Client: The target is peptide-methionine (R)-S-oxide reductase.

Target sequence: MAGINKSDEEWRAVLTKEQFRVLRQKGTEAPGTGEYDHHFANGVYTCAACDAPLYKSDTKFDSGCGWPAFFDAIPGAIKRNEDFSYGVIRTEIVCTNCGGHLGHVFKGESITAKYATHERHCVNSISLKFNQ

Starting minibinder sequence: QVDSEKMTPREFFRLSRRQFRIARRFLRRVERLERRAGRVPEFLMLEAQMGAAETRFQLRQARLRL

Predicted starting complex, target first:
Amino acid sequence: MAGINKSDEEWRAVLTKEQFRVLRQKGTEAPGTGEYDHHFANGVYTCAACDAPLYKSDTKFDSGCGWPAFFDAIPGAIKRNEDFSYGVIRTEIVCTNCGGHLGHVFKGESITAKYATHERHCVNSISLKFNQ
Amino acid sequence: QVDSEKMTPREFFRLSRRQFRIARRFLRRVERLERRAGRVPEFLMLEAQMGAAETRFQLRQARLRL
């Protein structure tokens, strides 16, 4: 069952231009520029579009890739889609509640071998809000 | 979807290298267009830069598994 359904016009009315570009048009923020790139306070990261909880702060780690990185999501919070942009195979992650684009997940990397999921969720800061 | 946990480290490295080369070629093509035409859409340059950065990071991770 889908959560929030809004038209593109309705989304444009409530999102900033940059939020819309990333969350609705599957854009990507420039590396190292995001508000949460080097952010490690205790709390919960929610979807910037719909406020659904997505990531707990205790799953955030410093990957050095230039975007916020999490090794696990709140159960049921994200949905995965195949992405074949420009011939490169990636797994897109979106907010289950509103379909907002979050970024990509990578599996089996050396940096995440120590986490039970073996995953790095590489997420745009602009797709997130932080709540203490 | 690529499942790197079902690949040998060498297979994962080769795939990651191929993906990086594809992304880098795309970035170089976009950069060439910018030099010749003076301008490309900002989203296209950002997408090309991000793809190259992400696949380069993945390639480094694959190398560490060797």

Consultant: Every structure and binding outcome discussed here is a computer prediction, not a measurement.

Client: The first round pairs Q19R with Q58D in the binder. What do those glutamines touch?

Consultant: Gln19, in the first helix, lies against the target's Val88 and Ile89 and hydrogen-bonds to the Ile89 backbone. Gln58, in the second helix, grazes the target's Phe106 and Glu109. The variant is predicted to bind worse than the start, which stays the running best. It has no reliable pose, and the blame cannot be assigned to either edit.

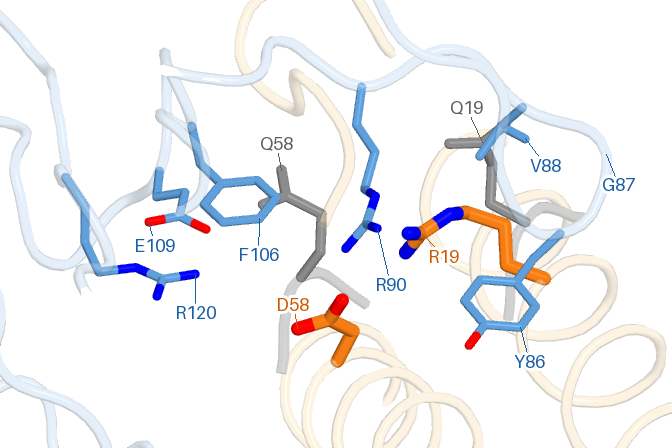
Q19R and Q58D near target Val88, Phe106 and Glu109, with old side chains gray, new ones orange and target residues blue. In every panel, a dashed line is a polar contact in that particular model; the text goes by what most predictions agree on, which may be fewer bonds.

Client: What about Q19L alone?

Consultant: This replaces the same glutamine on target Val88 and Ile89, and predicted binding is weaker. The binder cannot be placed with confidence. Leucine is similar in size but has no amide, so losing the backbone hydrogen bond is a plausible cause.

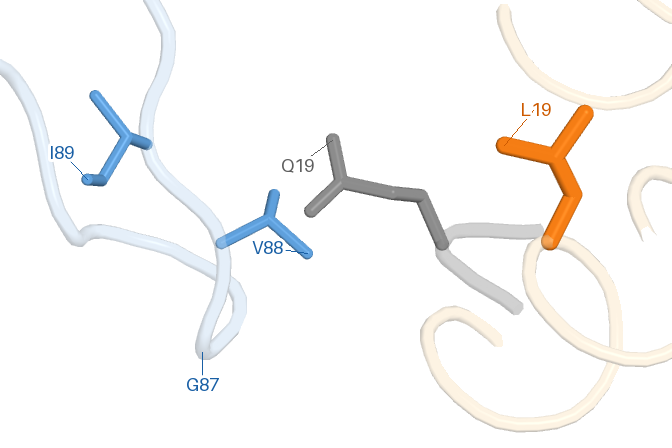
Q19L beside target Gly87, Val88 and Ile89.

Client: How does G51L fare?

Consultant: Gly51, in the second helix, only brushes target Tyr86. The variant is expected to be a much stronger binder and becomes the running best. Leu51 nestles against the target's Tyr86, Val88 and Arg90, while binder Phe12 gains contact with target Gly108. Leucine probably fills space that glycine leaves empty, burying nonpolar surface, and it may also steady the helix.

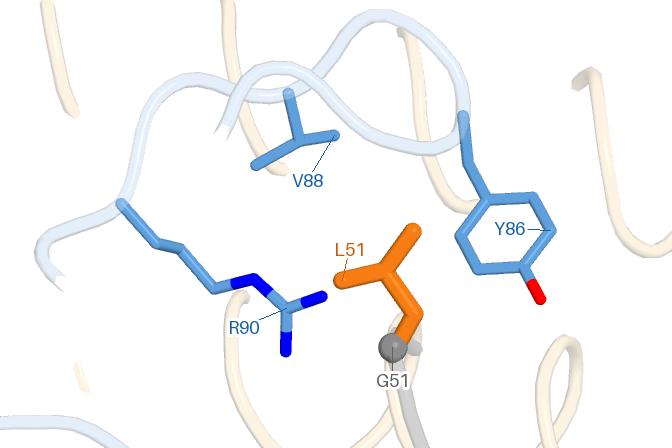
G51L with target Tyr86, Val88 and Arg90.

Client: With Leu51 in place, what do F12L and F57I do?

Consultant: Phe12, in the first helix, rests on target Gly108, and Phe57, in the second, on target Cys65 and Arg120. Together the edits are expected to hurt greatly, and they are dropped. Leu12 still meets Gly108, but Ile57 keeps only Cys65. Binder Ser4 loses its hydrogen bond to target Lys107, though binder Gln58 gains contact with target Phe106. Losing a flat ring against Arg120 may matter, but neither edit is isolated.

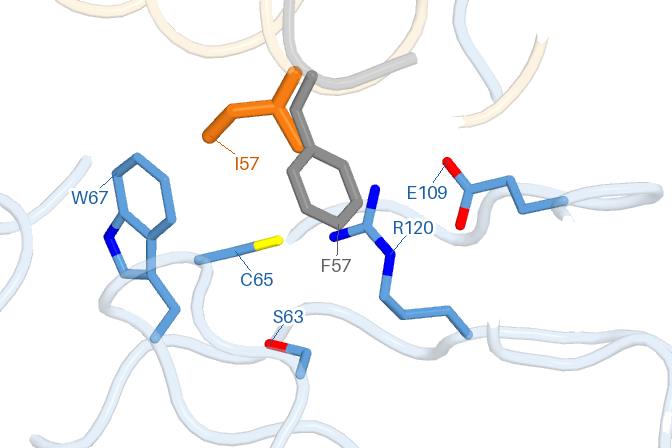
F57I among target Ser63, Cys65 and Arg120.

Client: And S4V?

Consultant: Ser4, in the binder's opening loop, hydrogen-bonds to the backbone of target Lys107 and Gly108. Predicted binding is about the same, so the running best stands. Valine only skims those residues, suggesting that the serine's bonds add little, perhaps because water can replace them.

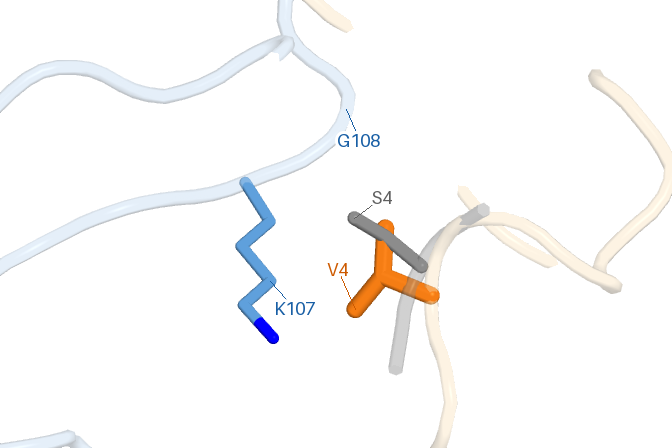
S4V next to target Lys107 and Gly108.

Client: What happens with L51D and L64T?

Consultant: Leu51 sits against the target's Tyr86, Val88 and Arg90, and Leu64, late in the same helix, against Ser110. This variant is predicted to bind far worse and is set aside. No trustworthy pose emerges. Burying a charge beside Tyr86 and Val88 is probably costly even with Arg90 nearby, although L64T may contribute too.

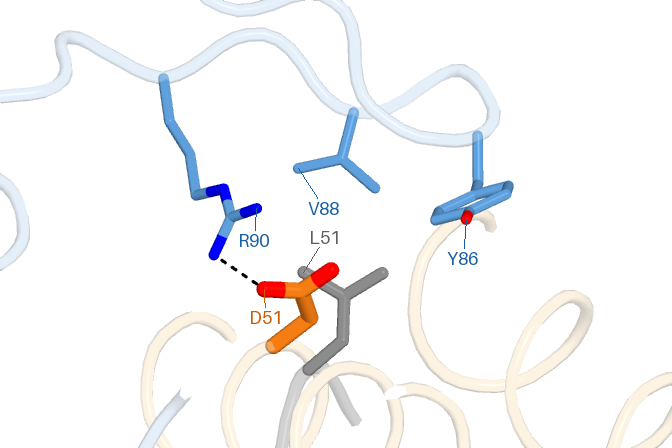
L51D with target Tyr86, Val88 and Arg90.

Client: The next round combines T8S and E47D. Where do they sit?

Consultant: Thr8 is in the opening loop, without lasting target contact. Glu47, in the second helix, hydrogen-bonds to the side chain and backbone of target Thr28 and leans on Tyr86. The pair is expected to make little difference and is not kept. Ser8 stays clear of the target, while Asp47 keeps the Tyr86 contact and hydrogen-bonds there instead of to Thr28, possibly an even trade.

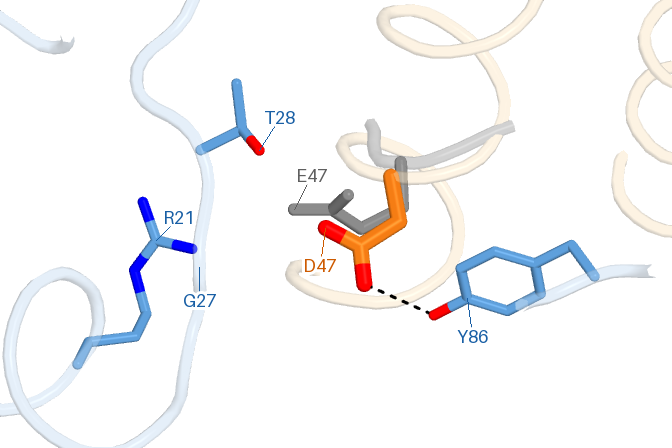
E47D near target Gly27, Thr28 and Tyr86.

Client: What does Q19F do?

Consultant: In the running best, Gln19 touches target Val88 and bonds to the Ile89 backbone. With phenylalanine, predicted binding is much weaker, so glutamine stays. The ring contacts both residues but cannot make the hydrogen bond. Binder Phe12 and Met50 also lose target Gly108 and Pro31, respectively, while binder Val2 picks up Ile89. Added nonpolar contact apparently cannot replace a well-placed amide.

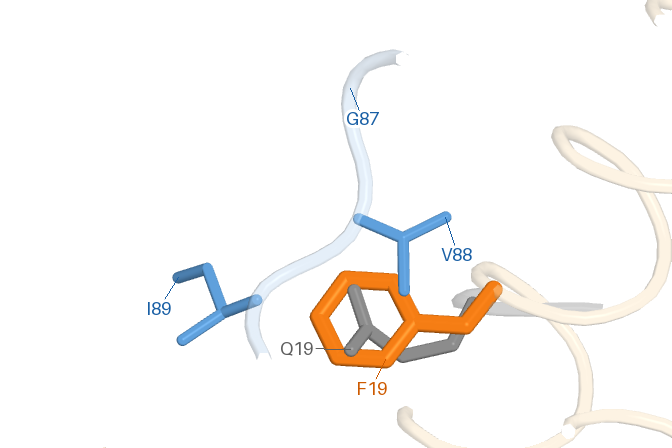
Q19F beside target Gly87, Val88 and Ile89.

Client: How about D3E with E5I?

Consultant: Both are in the opening loop, where Asp3 grazes target Lys107 and Glu5 touches and hydrogen-bonds to target His118. The variant is predicted to bind about as well as the running best, which is retained. Glu3 has no steady partner, and Ile5 lies against Lys107 instead. The His118 bond seems dispensable.

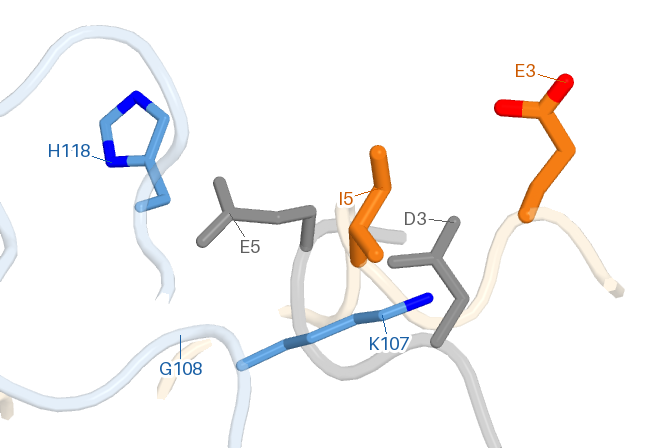
D3E and E5I near target Lys107, Gly108 and His118.

Client: And Q19V?

Consultant: Valine replaces the glutamine that meets target Val88 and the Ile89 backbone. The result is expected to be a much weaker binder and is discarded. Its pose is too uncertain for reading contacts, but valine, like leucine and phenylalanine, has no side-chain group for hydrogen bonding, which may explain all three.

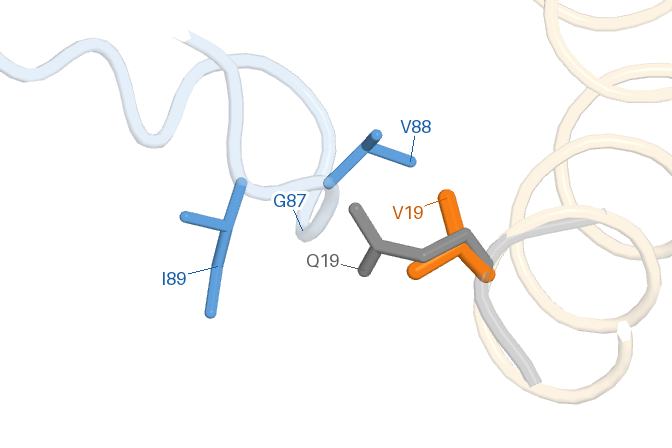
Q19V laid onto the earlier design's pose, with target Gly87, Val88 and Ile89.

Client: What comes of E5D and L46M?

Consultant: Glu5 bonds to target His118, and Leu46, in the second helix, touches target Ala30. Predicted binding hardly moves, and neither edit is carried forward. Asp5 swaps His118 for a salt bridge with target Lys107, and Met46 still covers Ala30. The loop appears able to change partners, and either nonpolar side chain seems to serve at 46.

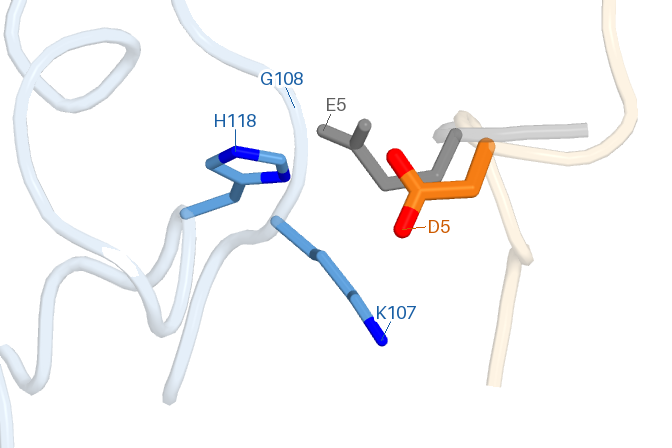
E5D with target Lys107, Gly108 and His118.

Client: What about F12Y together with L44K?

Consultant: Phe12 rests on target Gly108, while Leu44, in the second helix, just reaches target Tyr86. These edits are expected to hurt and are left out. Tyr12 leaves Gly108 and merely brushes Glu109, and Lys44 has no lasting contact, although binder Val2 and Gln58 gain target Ile89 and Phe106, respectively. The added hydroxyl may displace the ring, but the lysine could also be responsible.

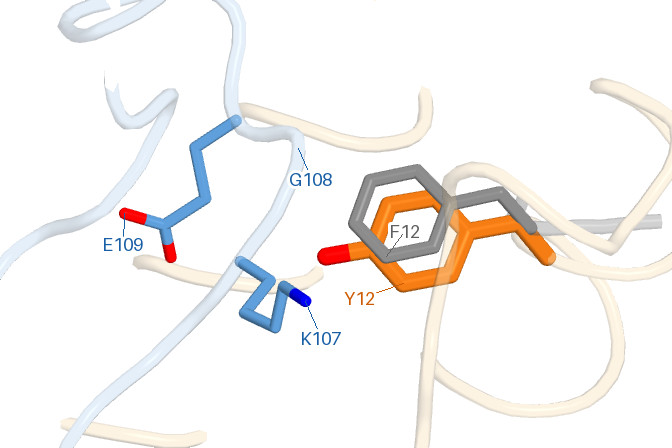
F12Y near target Lys107, Gly108 and Glu109.

Client: How does M50Q compare?

Consultant: Met50, in the second helix, lies against the target's Thr28, Pro31 and Trp67. The variant is expected to be a comparable binder, so the running best holds. Gln50 keeps Thr28 and Trp67 and hydrogen-bonds to Thr28, while binder Glu47 loses its bond to that side chain. Binder Val2 also gains target Ile89. One hydrogen bond may simply replace another.

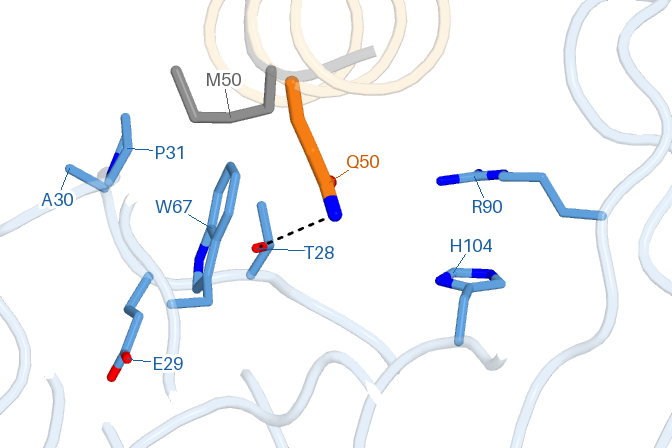
M50Q among target Thr28, Pro31 and Trp67.

Client: And D3E by itself?

Consultant: Asp3 has only a glancing contact with target Lys107. The edit is expected neither to help nor to hurt, and is not adopted. Glu3 finds no steady contact, consistent with a position at the fringe of the interface.

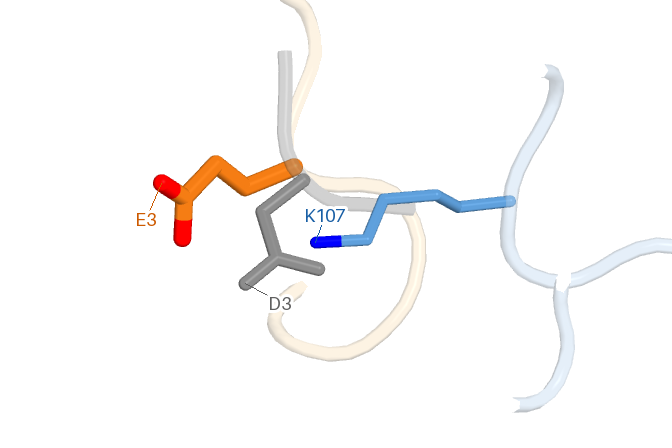
D3E beside target Lys107.

Client: What does A53H do?

Consultant: Ala53, in the second helix, makes no lasting contact with the target. The variant is predicted to bind better and becomes the running best. His53 lies against the target's Pro31 and Trp67 and hydrogen-bonds to the Cys65 backbone. Its ring probably spans a gap that alanine cannot, offering both a flat surface and a polar nitrogen.

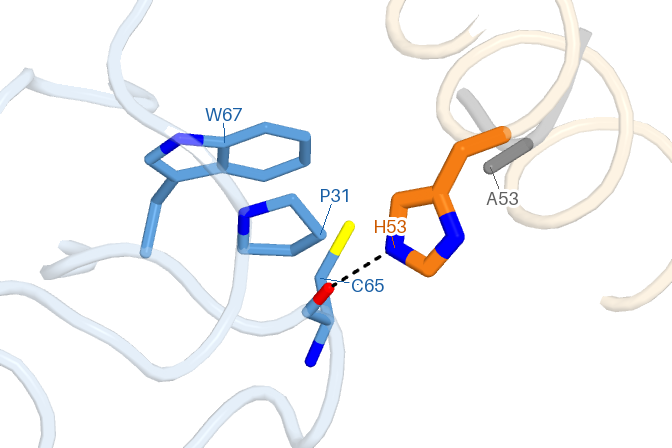
A53H with target Pro31, Cys65 and Trp67.

Client: On top of Leu51 and His53, what about S4V with M50G?

Consultant: Ser4 now only skims target Lys107 and Gly108, and Met50 contacts target Thr28, Pro31 and Trp67. Predicted binding is stronger, and both edits join the running best. Val4 remains marginal and Gly50 scarcely reaches Trp67, but binder Glu47 gains contact with target Gly27, and His53 settles against target Cys65. Removing methionine may give these neighbours room. S4V alone is neutral in an earlier round, which points toward M50G, but that design lacks His53, so the credit is uncertain.

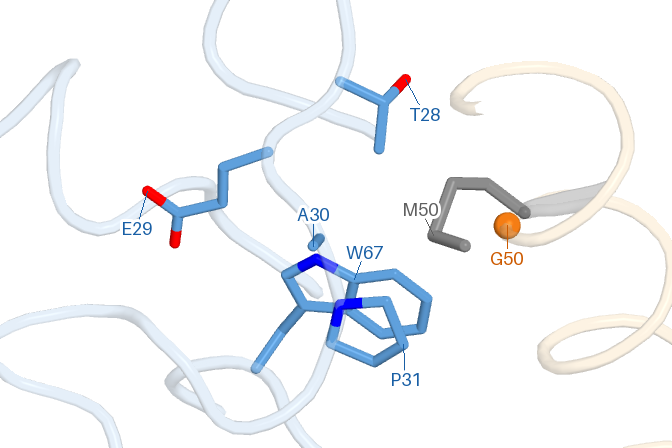
M50G near target Thr28, Pro31 and Trp67.

Client: How does Q58R fare?

Consultant: Gln58 now hydrogen-bonds to target Glu109. With arginine, predicted binding is essentially unchanged, so glutamine stays. Arg58 lies on target Phe106, bonds to the Lys107 backbone and forms a salt bridge with Glu109. The contacts do not explain why this brings no gain.

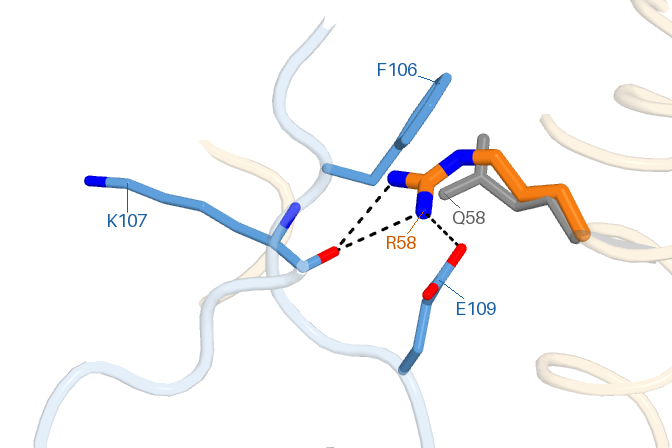
Q58R with target Phe106, Lys107 and Glu109.

Client: And Q1S?

Consultant: Gln1, at the binder's tip, grazes target Glu82. The variant is predicted to bind much the same and is not kept. Ser1 touches Glu82 just as lightly, so this end probably contributes little.

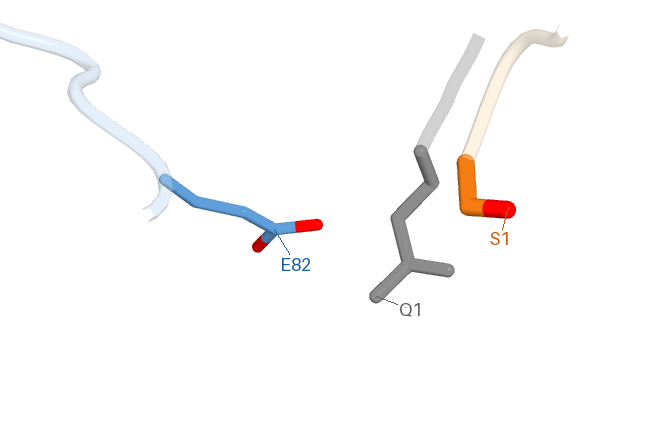
Q1S beside target Glu82.

Client: Which design ranks best overall?

Consultant: The one carrying S4V, M50G, G51L and A53H. It has a confidently modelled interface and is expected to be a much stronger binder than the start.

Its sequence: QVDVEKMTPREFFRLSRRQFRIARRFLRRVERLERRAGRVPEFLMLEAQGLAHETRFQLRQARLRL

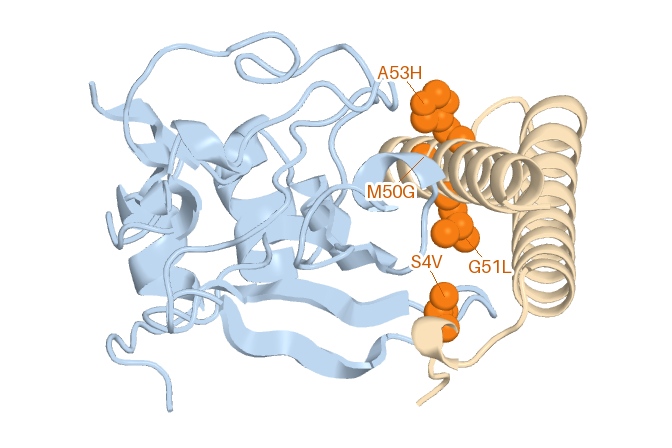
The whole final complex, with the target pale blue, the binder pale orange and side chains that differ from the start as orange spheres.

Client: What does this target want from a binder?

Consultant: The predictions favor a close fit around the target's stretch from Tyr86 to Arg90. That means a nonpolar side chain such as leucine at binder position 51, and glutamine at 19 to bond to the Ile89 backbone. Binder Ile22 and Phe26 cover the same loop and Glu54 pairs with Arg90, though no edit tests those three.

At the target's Pro31, Cys65 and Trp67, they favor histidine at binder position 53, with no need for bulk at 50. Phenylalanine looks worth keeping at 12, against target Gly108, and at 57, against Cys65 and Arg120, although that evidence comes from paired edits. Binder Gln61, Leu64 and Arg65 hold the target from Gly108 to Ile111, but their separate worth is unknown.

The predictions argue against a nonpolar residue at 19 and, less directly, a negative charge at 51. They are largely indifferent to the edits in the opening loop, and position 58 shows that extra contacts need not mean stronger predicted binding.